Engineer: The site mixes an exposed strand backbone and greasy side chains with charged helix and loop residues. How does a nanobody cover the oily parts while satisfying the polar ones? The target is Pleckstrin homology domain-containing family J member 1, from Petromyzontidae.

Target sequence: MRYNERELVSLAGQPCQRQARVQMRAWAAGKREGYKERNIKLVMNFLFYFRVDETEPVGALVLEECEVERNSLPNSNCFSLVYRGGTEQRYCFVCSSISECDEWMKLLARASYERMRRRAIGLREEIRQRTGKDPLEQYGISDESRFQLAQRKL

Starting nanobody: QVQLQESGGGLVQAGGSLRLSCAVSGSLGGDNILGWYRQAPGKQREFVASISSGGNTNYRDSVKGRFTISRDNAKNTVYLQMNSLKPEDTAVYYCNALESLSSRIRVIRFYWGQGTQVTVSS

Predicted starting complex, target first:
């Protein structure tokens, strides 16, 4: 497992950027589960979800290589997290309002963006340590340019 | 469906030993981690030990050298051998499992048992 279980369970109990009670469901390969009420909680690049009034997580969605999509209807109070690659996995959320949906989509997209930014900085430093050269100065590409390109996907 | 059932709890004198077992019904996919947590009255649930599918272990500092986690993949069971027990080890012990539902470890599920009481008396 790429993630340490102790750290993940501990992280689920940490102060969050945002939490809310939503209707949530999974949808894969044309099969759609029913909506369930969940408490969702954003901590770093993890979206934890819980049974209502419980402190132990049911699961976590890692905000890496995912897309945040609004429902097809304009002004929808629903958004989805979509994981592509092989069989598409989709997690749908019904918020209490259009405004809450907008806030969640913005936060989730930013959390994914910040994760990618930190990883790119780490890779840049590793290459510099091995070669003595900054690979981004070689091509004139800034961290901000890469983050803006990634953000346009959302 | 994955379900976890603990057994082996009970009352023991300080300095004694107990062995907890947790049977996992169903099949965990991909990489997984089995573990033990405990919760004393009025406290938050705390990590005790974990073991990965590859056999890597982690322990809470206060139990290192006294507790040993192991797993039997053929029996789909995780064990916690608890030696040199102290009154502060008194708690409900919960078996726990963590699995990835995707090949890239981006969708994670948690499973919890119902717990087994361990009471250590002087």
């Amino acid at each position: 497992m790429r993630y340490n279980e102790r750290e993940l369970v501990s992280l689920a109990g940490q102060p969050c950027q945002r939490q809310a009670r939503v209707q949530m469901r999974a949808w894969a390969a044309g099969k759609r589960e029913g909506y369930k009420e969940r408490n969702i909680k954003l901590v770093m690049n993890f979206l934890f979800y819980f049974r209502v009034d419980e402190t132990e997580p049911v699961g976590a969605l890692v905000l890496e290589e995912c897309e945040v999509e609004r429902n097809s209807l304009p002004n929808s109070n629903c958004f989805s997290l979509v994981y592509r690659g092989g069989t598409e996995q989709r997690y749908c959320f019904v918020c209490s309002s259009i405004s809450e949906c907008d806030e969640w989509m913005k936060l989730l997209a930013r959390a994914s963006y910040e994760r990618m930014r930190r990883r790119a900085i780490g890779l840049r430093e590793e290459i510099r340590q091995r070669t003595g050269k900054d690979p981004l100065e070689q091509y004139g590409i800034s961290d901000e340019s890469r983050f803006q390109l990634a953000q346009r996907k959302l | 469906q994955v379900q976890l059932q603990e057994s082996g709890g009970g009352l023991v004198q300080a300095g004694g030993s107990l062995r907890l077992s947790c049977a996992v019904s169903g099949s965990l996919g991909g990489d997984n981690i089995l573990g033990w947590y405990r919760q004393a009255p009025g406290k938050q649930r705390e990590f005790v030990a974990s073991i990965s599918s590859g056999g890597n272990t982690n322990y809470r500092d206060s139990v290192k050298g006294r507790f040993t986690i192991s797993r039997d993949n053929a029996k789909n069971t995780v064990y916690l051998q608890m030696n040199s027990l102290k009154p502060e080890d008194t708690a409900v012990y919960y078996c726990n499992a963590l699995e990835s539902l995707s090949s890239r470890i981006r969708v994670i599920r948690f499973y919890w048992g119902q717990g087994t009481q361990v009471t250590v008396s002087s």

Analyst: Every structure and outcome here is computed, not measured. Numbering runs sequentially along each chain, without an antibody scheme. Initially, the binder's CDR3 pairs its backbone with target V58, A60 and V62, while its framework meets target R6, V9 and E56.

Engineer: The first design edits the binder: Y to H at position 59, S to T at 100 and I to Y at 105. Y59 grazes target R6, S100 touches target M1, and I105 covers target M1, R2 and Y3.

Analyst: Predicted binding is essentially unchanged, so the start remains the working design. H59 still grazes R6, T100 only brushes M1, and Y105 keeps R2 and Y3. These contacts seem forgiving.

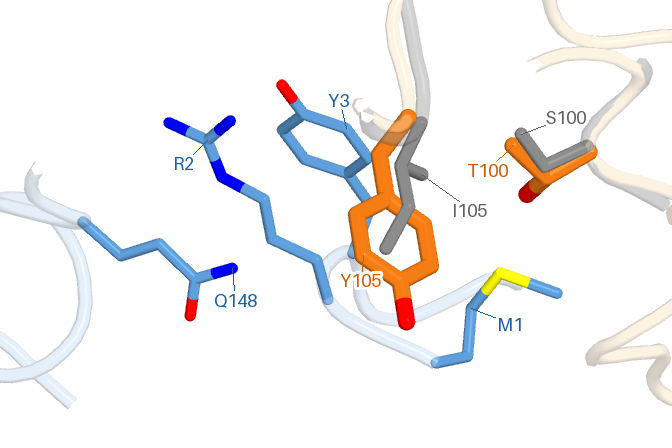
I to Y at 105 and S to T at 100 near target M1, R2 and Y3, with old side chains gray, new ones orange and target residues blue. Here and below, any dashes link polar atoms that lie close in one sampled model; only those that persist from model to model count as bonds in the text.

Engineer: What about L to I at position 34, R to K at 104 and R to N at 109? L34 grazes target E5, R104 forms a salt bridge with target E65, and R109 skims target Y49, V58 and G59.

Analyst: It ranks about the same and is set aside. Lysine preserves the charge and the bridge, and the other edits affect only marginal contacts.

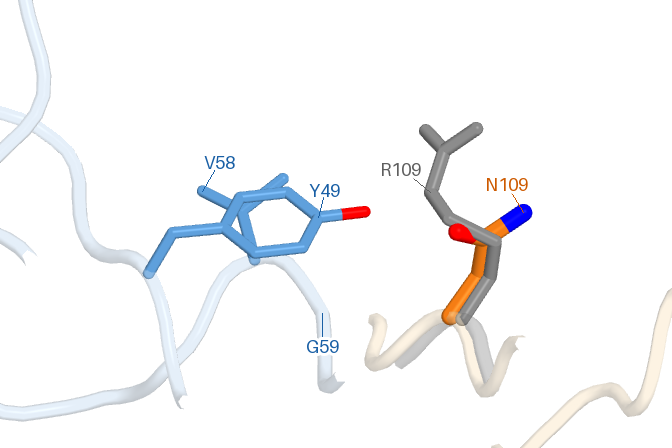
R to N at 109 beside target Y49, V58 and G59.

Engineer: Next come G to T at position 35, I to L at 105 and F to L at 110. G35 has no steady contact and I105 covers the target's N-terminus. F110 lies against target L8, V9 and P57 through G59.

Analyst: Predicted binding is weaker. L110 keeps the backbone bond to target V58 but packs only against P57, and L105 and CDR1 lose hold of target M1. Thinner packing overall may be responsible.

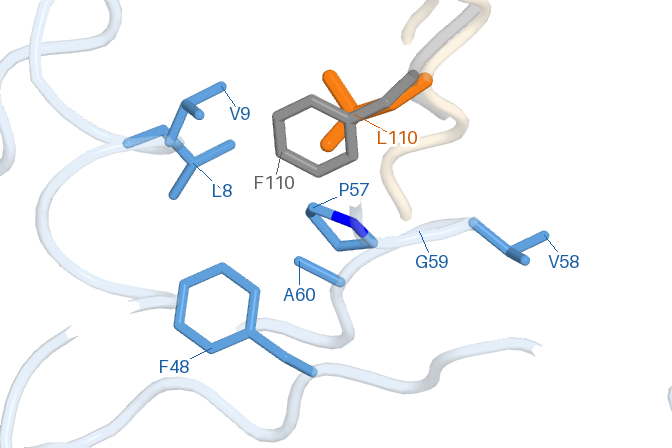
F to L at 110 among target L8, V9, P57, V58 and G59.

Engineer: Suppose G to S at position 35, I to W at 108 and R to G at 109. Of these, I108 touches most: target Y3, L8 and V62, plus a backbone bond to A60.

Analyst: That ranks far worse. The pose shifts, and W108 merely brushes target Y91. Tryptophan may be too bulky here, and glycine may loosen the paired strand.

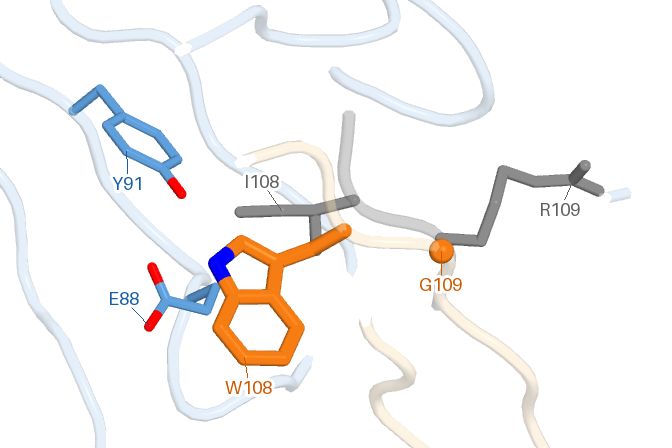
I to W at 108 and R to G at 109 near target E88 and Y91, with the old binder laid onto the new pose.

Engineer: And S to Y at position 100, I to G at 105 and V to S at 107? The first two touch the target's N-terminus, and V107 rests on target L61 and Y91.

Analyst: Predicted binding is stronger, making this the working design. Y100 packs against target R2 and bonds to the Y3 backbone, S107 hydrogen-bonds to target Y91, and binder D31 bridges to R2. Trimming 105 may let the loop resettle, though no edit is isolated.

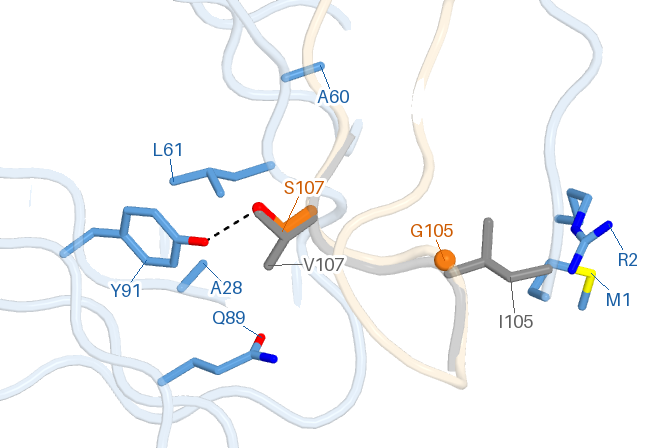
V to S at 107 and I to G at 105 near target M1, R2, L61 and Y91.

Engineer: Now L to E at position 98, R to F at 106 and I to W at 108. L98 touches target E5, R106 engages target V62, E64, E65 and Y83, and I108 contacts target L8 and A60.

Analyst: This ranks far worse, with no reliable placement of the binder. Plausibly, E98 repels target E5 and tryptophan crowds the strand.

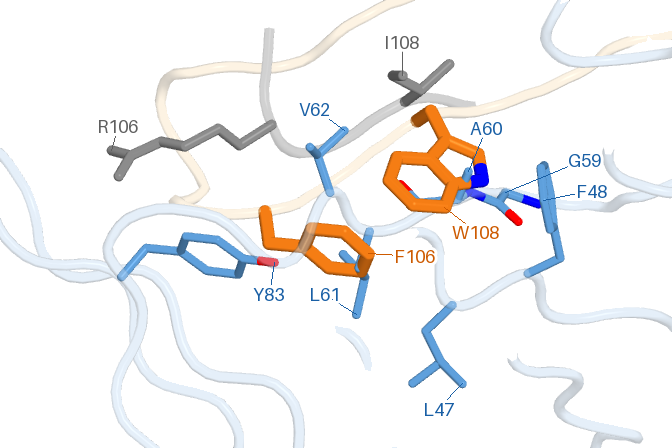
R to F at 106 and I to W at 108 near target A60, V62 and Y83, overlaid on the working design's pose.

Engineer: Consider S to L at position 107, R to W at 109 and F to Y at 110. S107 bonds to target Y91, R109 now bridges to target E33, and F110 spans target L8, V9 and P57 through A60.

Analyst: Predicted binding is much weaker, and the pose is too uncertain to read. Enlarging consecutive residues may overcrowd the paired strand.

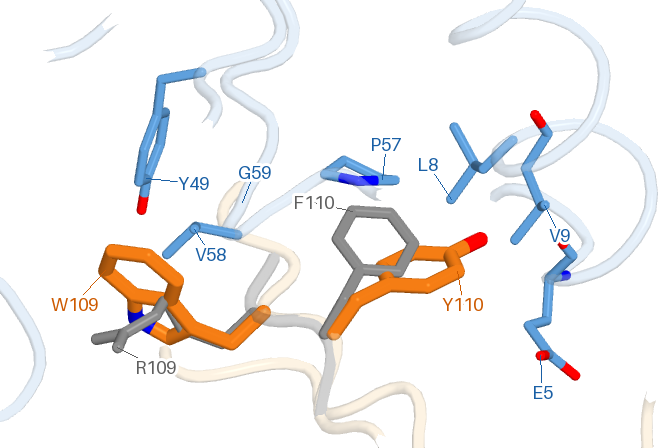
F to Y at 110 and R to W at 109 near target L8, V9, Y49 and V58, overlaid on the working design's pose.

Engineer: How about L to V at position 98, R to Y at 106 and I to M at 108? The originals touch target E5, the E65 region and L8, respectively.

Analyst: It ranks far worse. Y106 and M108 keep their backbone bonds, but the salt bridge to target E65 goes, and both V98 and binder N96 lose target E5. These losses hardly explain so large a drop.

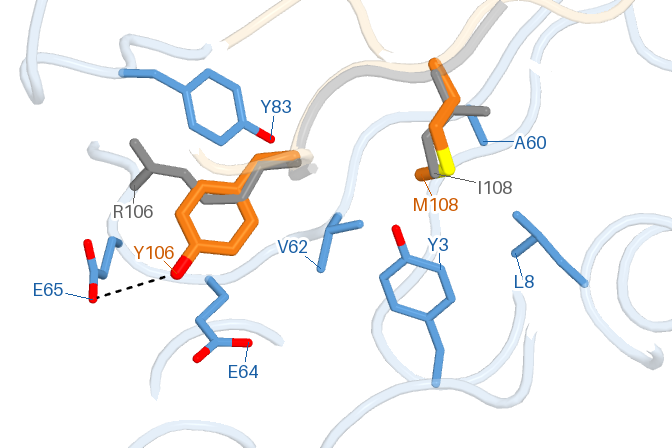
R to Y at 106 and I to M at 108 near target L8, A60, V62, E65 and Y83.

Engineer: Then N to S at position 56, R to Q at 106 and S to V at 107? N56 has no steady contact, R106 bridges to target E65, and S107 bonds to target Y91.

Analyst: The combination is predicted to strengthen binding and becomes the working design. Q106 gives up the bridge but retains target V62, E64 and Y83. The restored V107 nestles among target L61, Y83, Q89 and Y91, a largely nonpolar patch that probably suits valine.

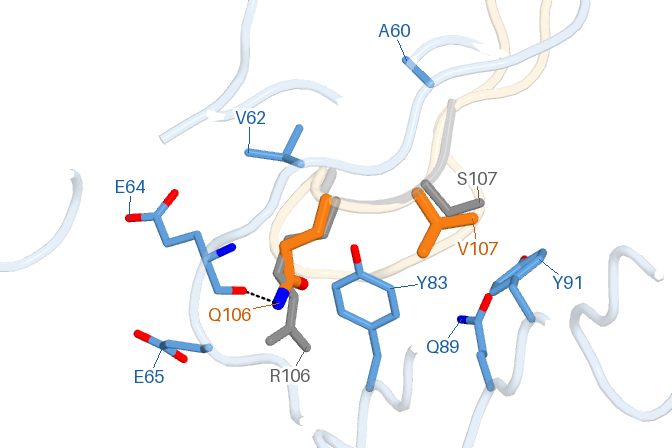
R to Q at 106 and S to V at 107 near target V62, E65, Y83, Q89 and Y91.

Engineer: Take Y to W at position 59 and Y to N at 100. Y59 grazes target R6, while Y100 holds target R2 and Y3.

Analyst: The ranking holds level, and neither edit is kept. N100 touches target M1, CDR1 trades its R2 bridge for M1 contacts, and W59's backbone bonds to R6. The target's N-terminus apparently allows alternative arrangements.

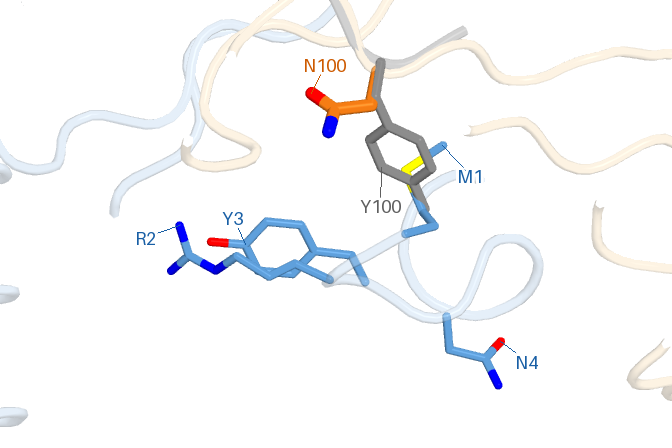
Y to N at 100 beside target M1, R2, Y3 and N4.

Engineer: What of S to N at position 50, S to G at 103 and I to L at 108? The serines skim target E5 and R2, respectively, and I108 packs against target L8 and A60.

Analyst: Predicted binding stays about the same, as does the working design. N50 bonds to target E5, and L108 keeps the old contacts while adding target V62. Leucine's similar size and greasiness probably let it substitute.

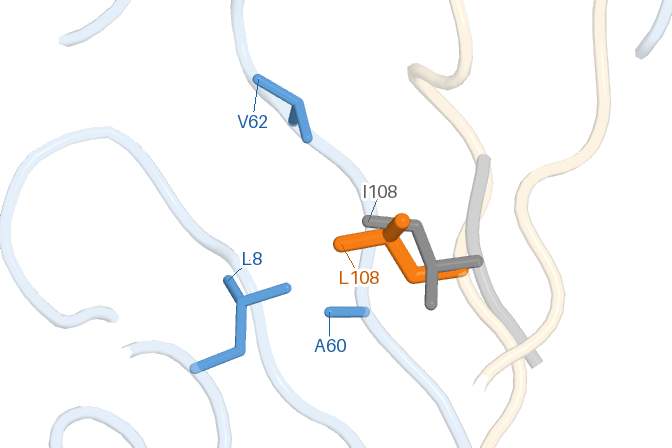
I to L at 108 among target L8, A60 and V62.

Engineer: Next are L to E at position 101 and V to T at 107. L101's backbone bonds to target Q89, and V107 sits by target L61, Y83, Q89 and Y91.

Analyst: It ranks no better or worse, so neither carries forward. E101 reaches target W27 and Y91. T107, shaped like valine, keeps most packing and bonds to Q89. The new hydrogen bonds may only repay the cost of shedding water.

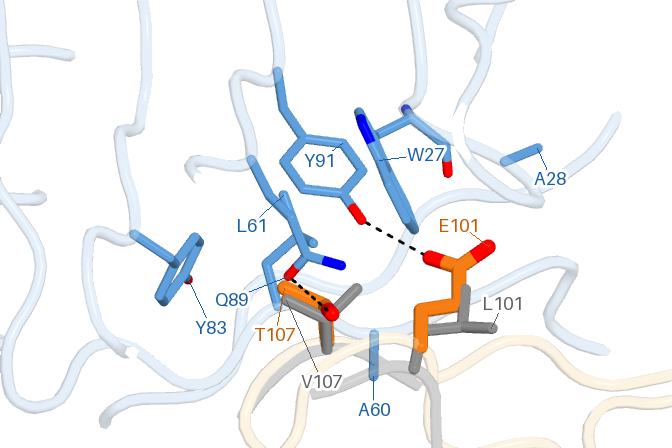
V to T at 107 and L to E at 101 near target W27, L61, Q89 and Y91.

Engineer: And S to R at position 102 with R to G at 104? S102 brushes target R2 and Q89. R104 bridges to target E65 but lies near target R119.

Analyst: This ranks better and takes over as the working design. R102 lies along target Y83 and Q89, bonding to Q89 and the G85 and T87 backbones. G104 loses contact, while binder Q106 picks up E65. Arginine's reach, relief from repulsion by R119, or both may help.

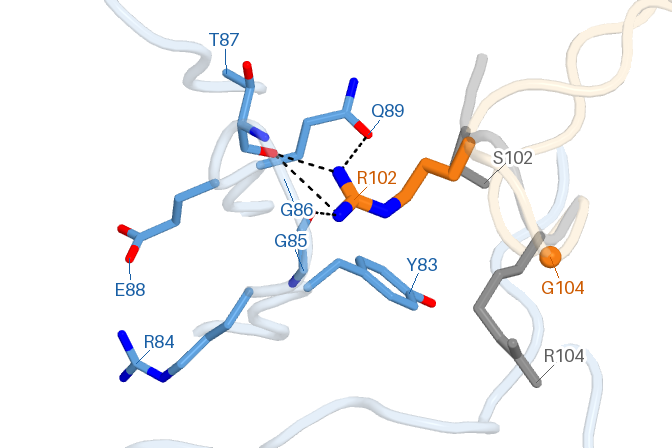
S to R at 102 and R to G at 104 beside the target stretch from Y83 to Q89.

Engineer: Suppose D to Y at position 31 and Y to G at 100. Both originals engage target R2, and Y100 also bonds to target Y3.

Analyst: The pair is predicted to weaken binding. Neither replacement makes steady contact, and binder Y37 and N96 release target E5. Losing both N-terminal holds together may unsettle the neighboring contacts.

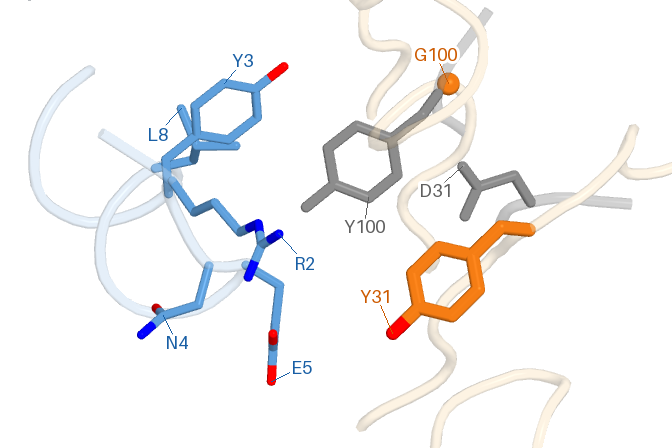
Y to G at 100 and D to Y at 31 near target R2, Y3 and E5.

Engineer: Now N to D at position 58, R to D at 102 and I to E at 108. N58 skims target N4 and R6, R102 grips the target's G85 loop, and I108 meets target L8 and A60.

Analyst: Predicted binding is far weaker, without a trustworthy pose. Aspartate cannot donate arginine's side-chain hydrogen bonds, and glutamate would likely bury a charge against target L8.

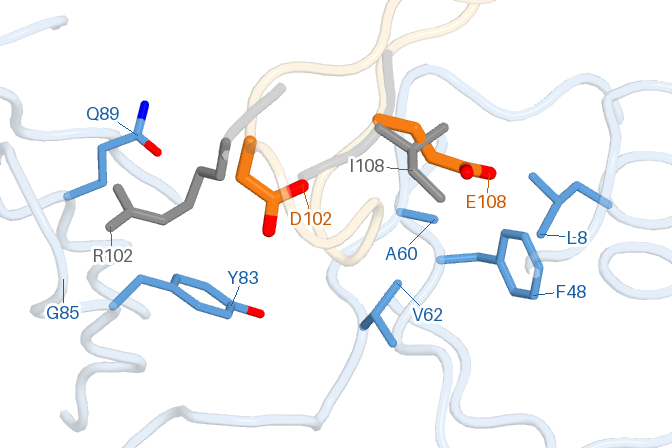
I to E at 108 and R to D at 102 near target L8, A60, G85 and Q89, overlaid on the working design's pose.

Engineer: What about Y to F at position 59, V to F at 107 and I to P at 108? Y59 grazes target R6, V107 contacts target L61, Y83 and Y91, and I108 pairs with target A60.

Analyst: It ranks far worse, and no dependable pose emerges. Proline lacks the backbone NH used in strand pairing, and phenylalanine may be oversized at 107.

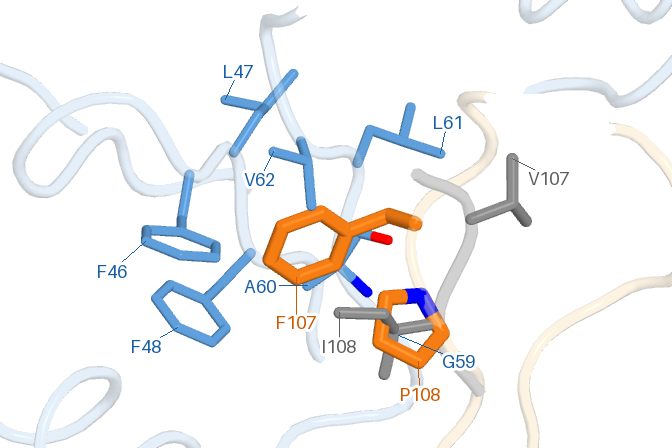
V to F at 107 and I to P at 108 near target A60, L61 and V62, overlaid on the working design's pose.

Engineer: Consider Y to F at position 100, G to N at 105 and F to I at 110. Y100 holds target R2 and Y3, G105 grazes target V62, and F110 covers target L8, V9 and P57 through G59.

Analyst: Predicted binding barely moves, so the working design stands. I110 keeps the strand contacts but loses L8 and V9, while F100 and N105 pack against Y3, perhaps compensating. A ring at 110 appears optional.

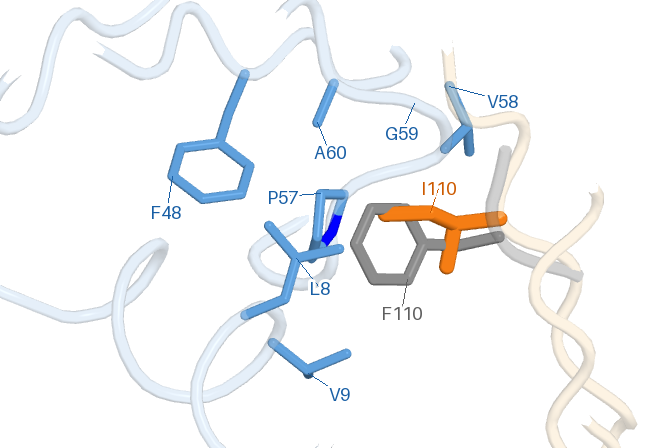
F to I at 110 among target L8, V9, P57, V58 and G59.

Engineer: And I to K at position 33, R to L at 102 and I to Q at 108? I33 touches target N4 and E5, R102 bonds to the target's G85 loop, and I108 packs against target L8 and A60.

Analyst: That ranks far worse. K33 bridges to target E5, but binder Y37 and N96 lose it. L102 packs without hydrogen bonds, and Q108 retains only its backbone bond. Each side chain may be mismatched to its surroundings.

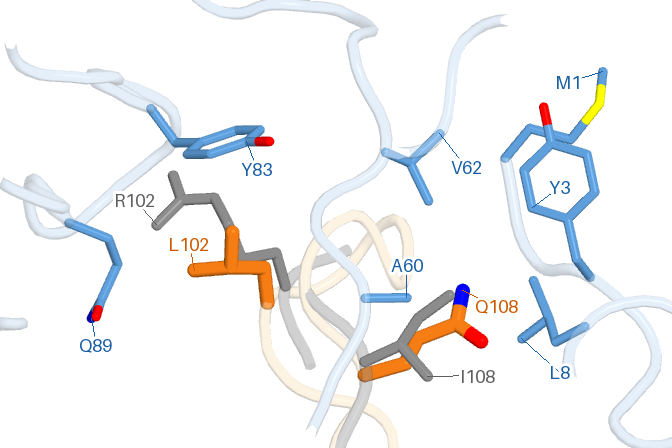
I to Q at 108 and R to L at 102 near target L8, A60, Y83 and Q89.

Engineer: Which design comes out best?

Analyst: The working design, which ranks far better than the start and has a confidently predicted interface. It carries N to S at position 56, S to Y at 100, S to R at 102, R to G at 104, I to G at 105 and R to Q at 106.

Final nanobody: QVQLQESGGGLVQAGGSLRLSCAVSGSLGGDNILGWYRQAPGKQREFVASISSGGSTNYRDSVKGRFTISRDNAKNTVYLQMNSLKPEDTAVYYCNALEYLRSGGQVIRFYWGQGTQVTVSS

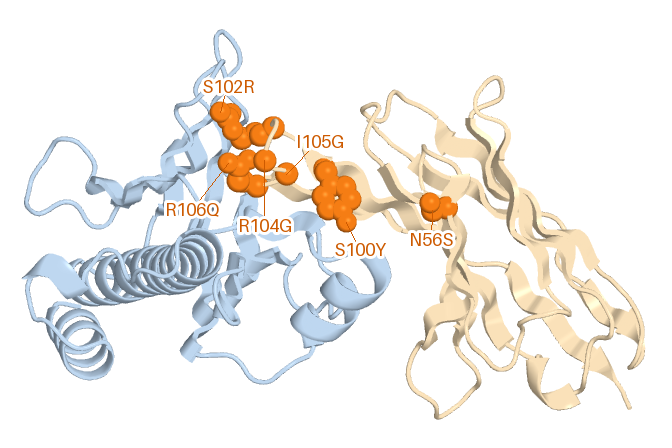
The final complex, with the target pale blue, the binder pale orange and side chains that differ from the start as orange spheres.

Engineer: So what does this target want?

Analyst: The predictions favor a CDR3 strand whose positions 106, 108 and 110 pair with target V62, A60 and V58. They favor glutamine at 106, compact valine or threonine at 107, isoleucine or leucine at 108, and phenylalanine or possibly isoleucine at 110. Around that core, they favor arginine at 102, paired with glycine at 104, and keeping some hold on the target's N-terminus, as binder D31 and Y100 do. Binder Y37, N96 and L98 tend target E5.

Although the edits come in groups, the predictions argue against large side chains at 107, against tryptophan, proline or polar residues at 108, and against acid at 98 or 102.